Interviewer: The target is an OB-fold putative lipoprotein from Xanthomonadaceae: MSPISTLLILAAAAHAQPPLAVDSTVLLAAYTRDADAADRRYMGQRLRVTGVVAEEPALYRRSPLLALEGTGIHDRPVAVLDPARKEELAGLRTGQQVTLDCLGNGHVSSTPMLKNCTLVHTAP

The starting nanobody, numbered sequentially, is: QLQLVESGGGLVQAGGSMRLSCAASGSIVKYDVGWHRQAPGKQRELVAAIYPQYPDYDDSVKGRFTISRDNTKNTVYLQMNSLKVEDTAVYYCARSSGLSSPPDYWGQGTQVTVSS

In silico complex, binder last:
């Protein structure tokens, strides 16, 4: 394998690095403990977030939003999906576990925000 | 009881700007808050909503209207630019307890009139 081929493989692998896996409750706990530190770790990062659907998605809105369970009714991580993927949310129900690939998007009052999310997996 | 009070409406010329405010008597942090409007003889329609900081807009206002919130003041704003005569309506602020829930509190509304 030539040095050039090795460099190209490493560059491609860097662009294809798997997202950082995190549970939505772990993400919330990190932001609750120290939001500035959590932003340094998660904001702008590719994340694979596993969480439980906290309420049925609001499909009547043009922006497809999903709220994930946190520690209480006011501490629910919020994920924004691509508008073109609105149909993917139609079957989701409260209590269902989902896995999303997202970009970390900071927080609102220590509640984590996620954007550019795509649905990877659903479980019953 | 939570009370929502809209203000900032009035008369403006087409192409002008106006900012509406929705002040809440209690916390609206992390609630879904929307601006709705009702023109004479028409059904009330959602114009813009924000939850918690993610805005959403009706196509008819996208690019012209901006919804925002100031959680320290329990206030939601609607900045309306490039106003058109068809934006004439009573504008209502509403809060919902969840993303898929209908509004549980409404304001009394503020009139916006856009003259040609």
């Amino acid at each position: 394998m030539s040095p050039i081929s090795t460099l190209l493989i490493l560059a491609a692998a860097a662009h294809a690095q798997p997202p950082l896996a995190v549970d939505s409750t772990v993400l919330l706990a990190a932001y609750t403990r120290d939001a500035d530190a959590a932003d340094r770790r998660y904001m702008g990062q590719r994340l694979r977030v596993t969480g439980v659907v906290a309420e049925e998605p609001a499909l009547y809105r043009r922006s497809p939003l999903l709220a994930l369970e946190g520690t209480g009714i006011h501490d629910r991580p919020v994920a924004v999906l691509d508008p073109a993927r609105k149909e993917e949310l139609a079957g989701l129900r409260t209590g269902q576990q989902v896995t999303l690939d997202c970009l970390g998007n900071g927080h609102v009052s220590s509640t984590p925000m996620l954007k550019n999310c795509t649905l990877v997996h659903t479980a019953p | 009881q939570l009370q929502l009070v809209e203000s900032g409406g009035g008369l403006v010329q087409a192409g002008g700007s106006m900012r509406l405010s929705c002040a809440a008597s209690g916390s609206i942090v992390k609630y879904d808050v929307g601006w709705h409007r009702q023109a004479p003889g028409k059904q009330r329609e959602l114009v813009a909503a924000i939850y918690p900081q993610y805005p959403d807009y009706d196509d008819s206002v996208k690019g012209r209207f901006t919804i925002s919130r100031d959680n320290t003041k329990n206030t939601v704003y609607l900045q309306m630019n490039s106003l058109k005569v068809e934006d004439t309506a009573v504008y209502y602020c509403a809060r919902s307890s969840g993303l898929s829930s209908p509004p549980d509190y409404w304001g009394q509304g503020t009139q916006v009139t856009v003259s040609s």

Designer: All structures and binding outcomes here are computed predictions, unsupported by experiment.

Interviewer: Is the Y57R+L99F mutant worse at binding than the starting nanobody?

Designer: Yes, it is predicted to be far worse. In the parent, CDR3's Leu99 rests against target Leu65 and makes backbone hydrogen bonds to target Glu55 and Tyr60, while CDR2's Tyr57 only grazes target Arg62. The mutant has no reliable pose, and neither replacement can be blamed alone.

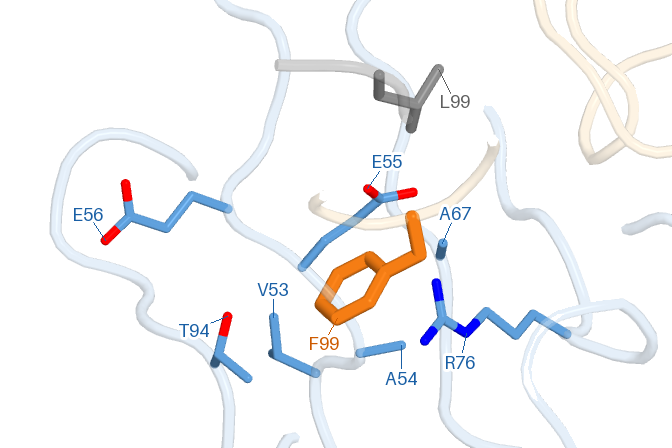
L99F overlaid on the parent's pose, with the old side chain gray, the new orange, and target residues including Glu55, Glu56 and Ala67 blue. Only one of the repeated predictions is pictured each time, with dashes for its possible hydrogen bonds; the text goes by what most predictions agree on, which may be fewer bonds.

Interviewer: Is K30N+D32Q, in CDR1, a gain or a loss?

Designer: A predicted gain, so it becomes the parent. Binder Asn30 keeps hydrogen bonds to target His74 and Thr111 but gives up the salt bridge to target Asp75. Binder Gln32 trades a salt bridge with target Arg61 for a hydrogen bond. These contacts don't readily explain the improvement.

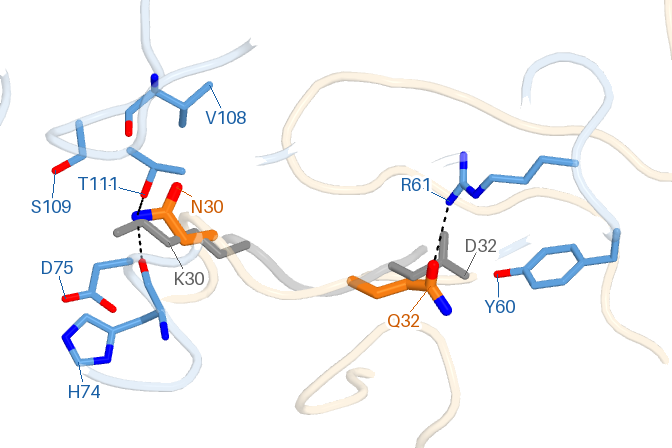
K30N+D32Q with target Arg61, His74, Asp75 and Thr111.

Interviewer: Would G98Y+L99H, in CDR3, loosen the grip?

Designer: Yes, the modelled grip loosens greatly, and no dependable pose emerges. The parent's Leu99 lies against target Ala58 and Leu65, a nonpolar patch that may suit histidine poorly, though the added bulk at 98 could also matter.

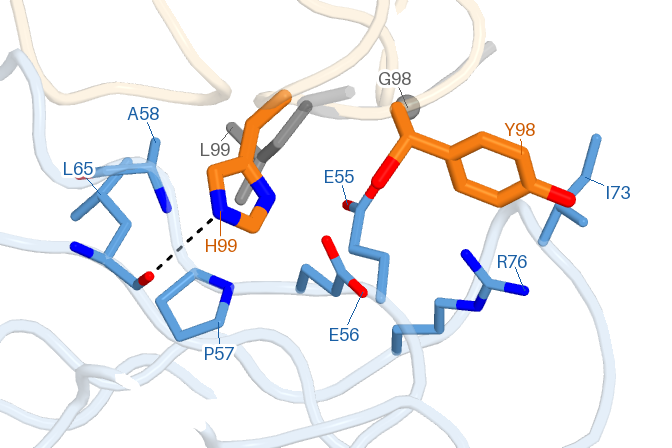
G98Y+L99H with target Glu55, Ala58, Leu65 and Ile73.

Interviewer: If the binder carried Q32D+L99W, would binding get stronger?

Designer: No, it is expected to weaken. The parent's Gln32 bond to target Arg61 and its Leu99 packing have no trustworthy mutant pose for comparison. Tryptophan may be too large for leucine's place, but the reversion at 32 confounds that reading.

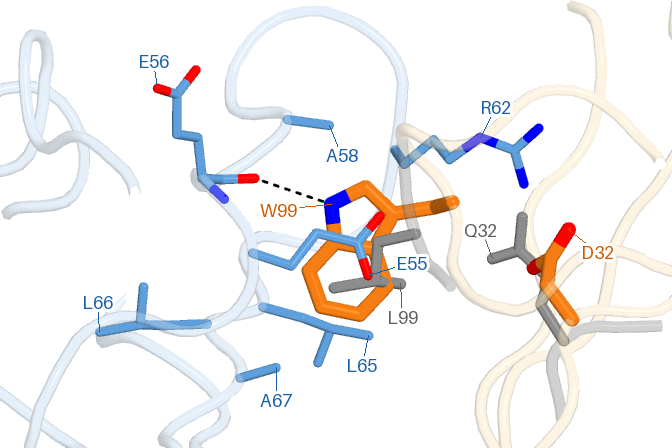
Q32D+L99W with target Glu55, Ala58, Arg62 and Leu65.

Interviewer: What happens with Y51F, in CDR2?

Designer: Predicted binding gets weaker. Binder Tyr51 sits against target Leu65 and Val78. Phenylalanine keeps the ring, so the hydroxyl seems to matter, but the mutant's placement is uncertain and the contacts don't show why.

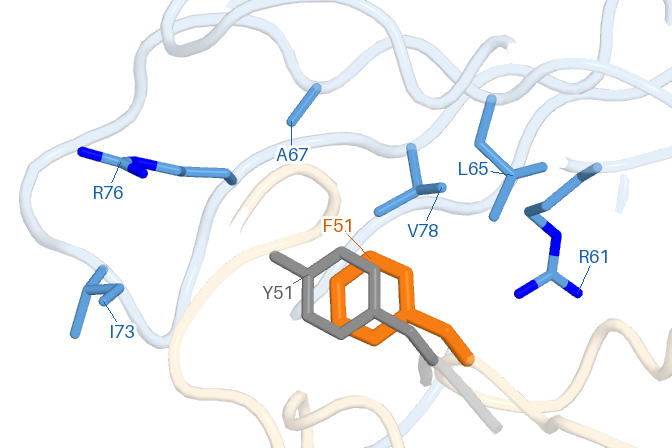
Y51F with target Arg61, Leu65 and Val78.

Interviewer: Is the neighbouring P52Y worse than the parent?

Designer: No, it is predicted to be better, and is carried forward. Binder Tyr52 keeps proline's contacts with target Val78, Val108 and Met113, adding packing and a hydrogen bond at target Thr111. Fuller coverage of this largely hydrophobic strand surface probably outweighs the losses nearby, including binder Asn30's bond to that threonine.

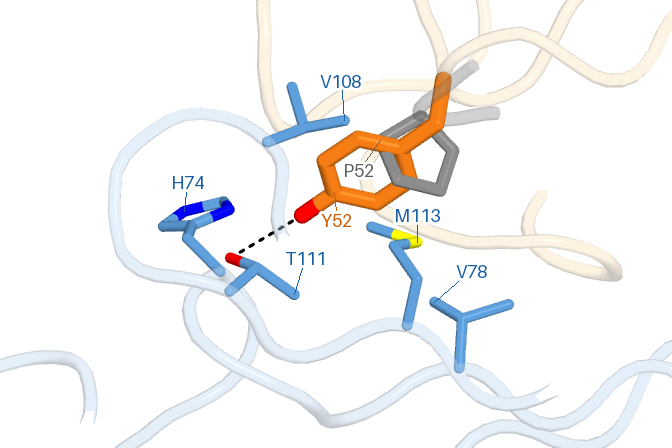
P52Y with target Val78, Val108, Thr111 and Met113.

Interviewer: Do you see D56A, also in CDR2, as a gain or a loss?

Designer: A wash in the predictions, so the parent stays. Binder Asp56 touches target Arg61 and hydrogen-bonds to the backbone of target Arg62. Alanine loses that bond but touches target Tyr60 and Arg61, suggesting the carboxylate is dispensable.

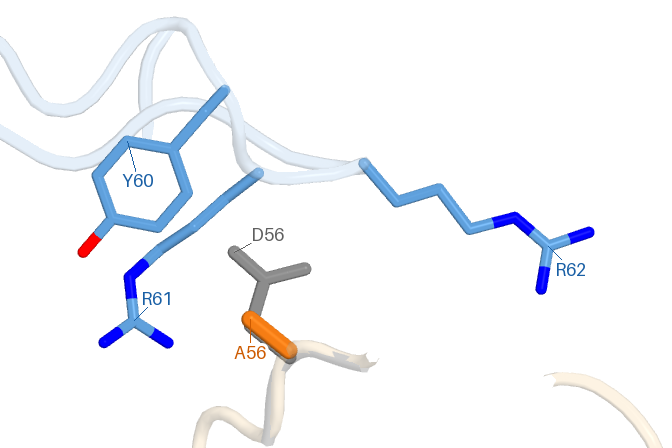
D56A with target Tyr60, Arg61 and Arg62.

Interviewer: Would the N30K+A49Q mutant lose grip?

Designer: No, its computed grip tightens, making it the parent. The restored Lys30 pairs with target Asp75 and hydrogen-bonds to the backbone of target Ser109. In CDR2, where Ala49 hardly reaches target Arg61, the longer Gln49 hydrogen-bonds to target Tyr60. Either replacement, or both, could be responsible.

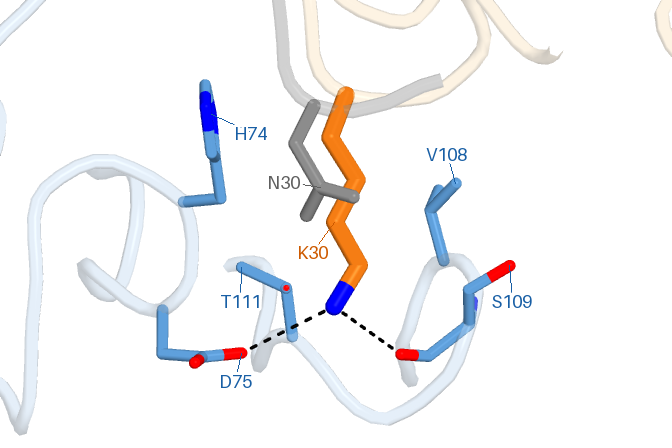
N30K with target His74, Asp75 and Ser109.

Interviewer: Would V29L+D56S strengthen binding?

Designer: No, it is predicted to weaken. CDR1's Leu29 meets target Val108 more fully than valine does, while binder residue 56 shifts from target Arg61 to Ser63. Binder Gln32 and Tyr54 both lose their hydrogen bonds to that arginine, which may be the real cost.

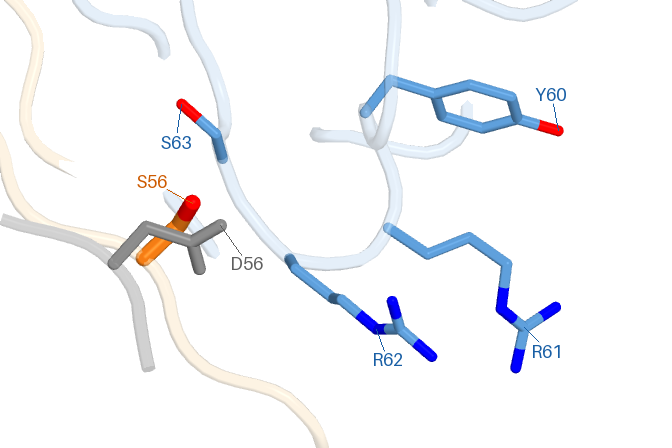
D56S with target Arg61, Arg62 and Ser63.

Interviewer: What happens if we go with G98Y alone?

Designer: Modelled binding gets weaker. Binder Gly98 only brushes target Glu55, whereas tyrosine reaches target Ile73 and Arg76. However, binder Gln49 loses its bond to target Tyr60, and binder Ser100 swaps a bond to the target's Glu56 backbone for one to Glu55. The ring may buy its contacts by displacing others.

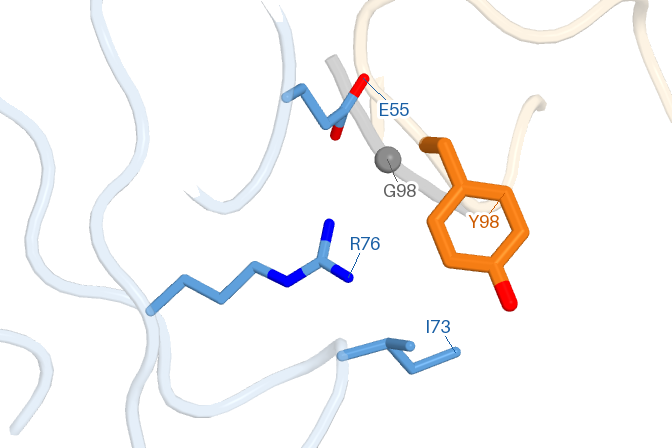
G98Y with target Glu55, Ile73 and Arg76.

Interviewer: Is Y52H+Y57F worse than the parent?

Designer: Yes, far worse by prediction. Binder His52 keeps target Thr111 and Met113 but loses Val78 and Val108, and binder Gln49's hydrogen bond goes too. Binder residue 57 makes no lasting contact either way, so I suspect the smaller, more polar ring at 52, though it isn't isolated here.

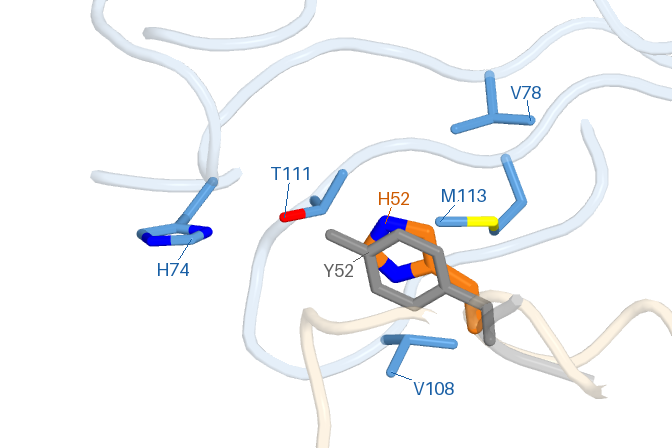
Y52H with target Val78, Val108, Thr111 and Met113.

Interviewer: Is Y52W a gain or a loss?

Designer: A large predicted loss. Tryptophan touches the same target residues as tyrosine, but binder Lys30 lets go of target Ser109, and binder Gln49 of target Tyr60. The larger ring plausibly fits only by shifting the surrounding interface.

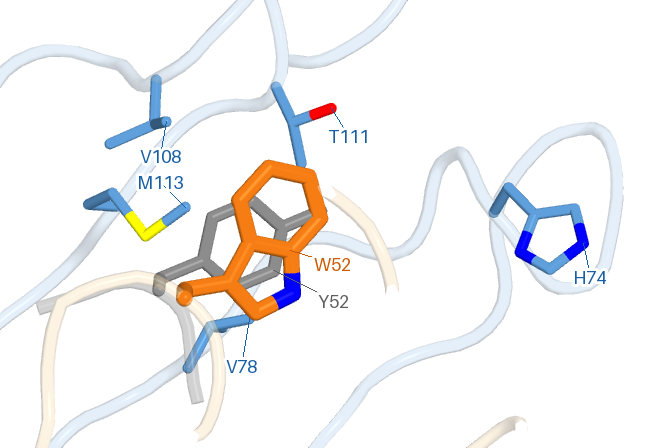
Y52W with target Val78, Val108, Thr111 and Met113.

Interviewer: Would Y52V+Y54M lose grip on the target?

Designer: Yes, its expected grip loosens sharply. Binder Val52 retains target Val108 and Met113 but misses Val78 and Thr111. Binder Met54 preserves tyrosine's backbone bond to target Arg61 and its packing against target Leu65 and Val80. Valine may be too short, although losing the ring at 54 could contribute.

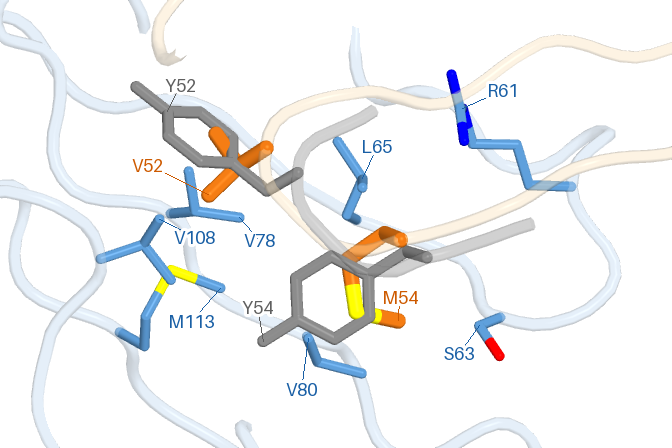
Y52V+Y54M with target Leu65, Val78, Val80 and Met113.

Interviewer: With Q49L+Y54F, would binding get stronger?

Designer: No, computed binding weakens. Binder Leu49 touches target Tyr60 but cannot make glutamine's hydrogen bond. Binder Phe54 keeps tyrosine's contacts and adds target Met113. The lost bond is a plausible cause, but the missing hydroxyl at 54 cannot be excluded.

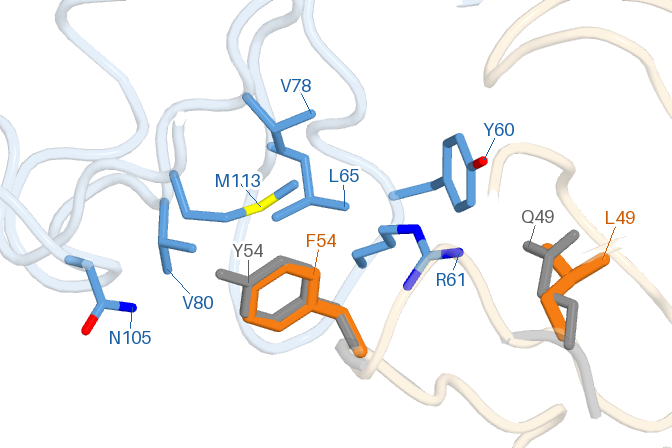
Q49L+Y54F with target Tyr60, Leu65, Val80 and Met113.

Interviewer: What happens with K30N+G98F?

Designer: Predicted binding gets much weaker. Binder Asn30 loses lysine's links to target Asp75 and Ser109. Binder Phe98 lies against target Glu55 and Arg76 and, as with tyrosine there, binder Gln49's bond to target Tyr60 disappears. Both the lost charge and the added bulk may count.

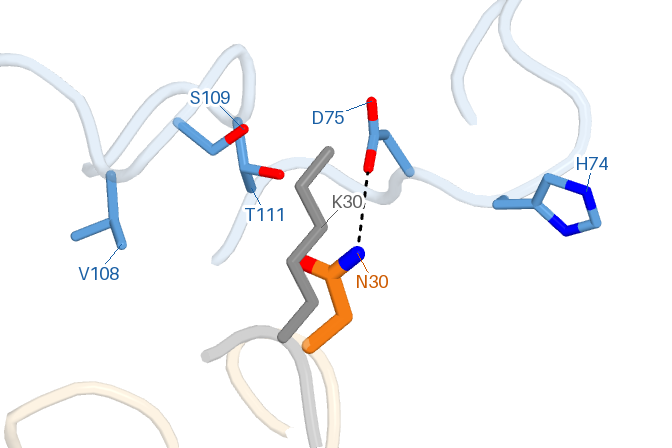
K30N with target His74, Asp75 and Ser109.

Interviewer: Is Y52G+S97T worse than the parent?

Designer: Yes, it is modelled as far worse. Binder Gly52 merely skims target Val108, and binder Tyr54 comes away from target Leu65. CDR3's Thr97 meets target Ile73 more closely than serine does, which probably cannot make up for removing the ring at 52.

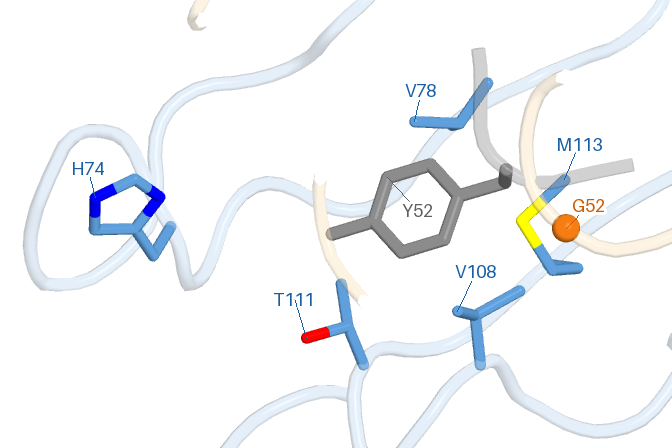
Y52G with target Val78, Val108, Thr111 and Met113.

Interviewer: Which design is best overall?

Designer: The one carrying D32Q+A49Q+P52Y, with Lys30 restored. It has a confidently modelled interface and is predicted to bind far better than the start: QLQLVESGGGLVQAGGSMRLSCAASGSIVKYQVGWHRQAPGKQRELVAQIYYQYPDYDDSVKGRFTISRDNTKNTVYLQMNSLKVEDTAVYYCARSSGLSSPPDYWGQGTQVTVSS

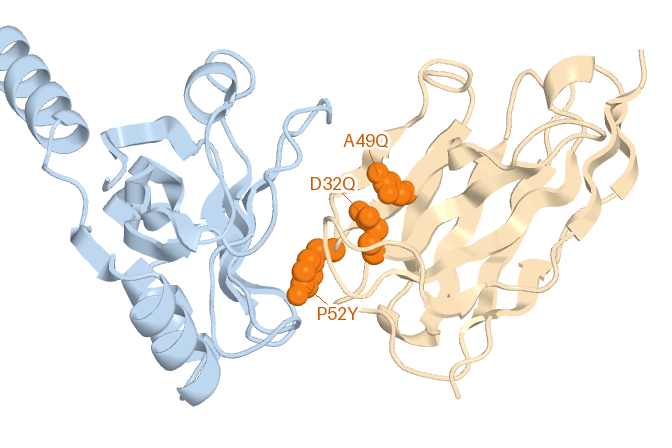
The final complex, with the target pale blue, the binder pale orange and the side chains from D32Q+A49Q+P52Y as orange spheres.

Interviewer: What does this target want from a binder?

Designer: The predictions favor CDR2 tyrosines over the target's hydrophobic strands. The clearest case is Tyr52, covering target Val78, Val108, Thr111 and Met113. Binder Tyr51 and Tyr54 share target Leu65 with CDR3's Leu99.

Around that core, they favor long polar side chains: binder Lys30 for target Asp75, Gln32 for target Arg61 and Gln49 for target Tyr60, although the evidence for each comes from paired replacements. Binder position 56 tolerates alanine.

They argue against smaller or larger side chains at binder position 52, removing Tyr51's hydroxyl, and putting rings in place of Gly98. Rings at 99 also fare poorly, though always alongside another replacement. Extra packing tends not to help when existing hydrogen bonds to target Tyr60 or Arg61 are lost with it.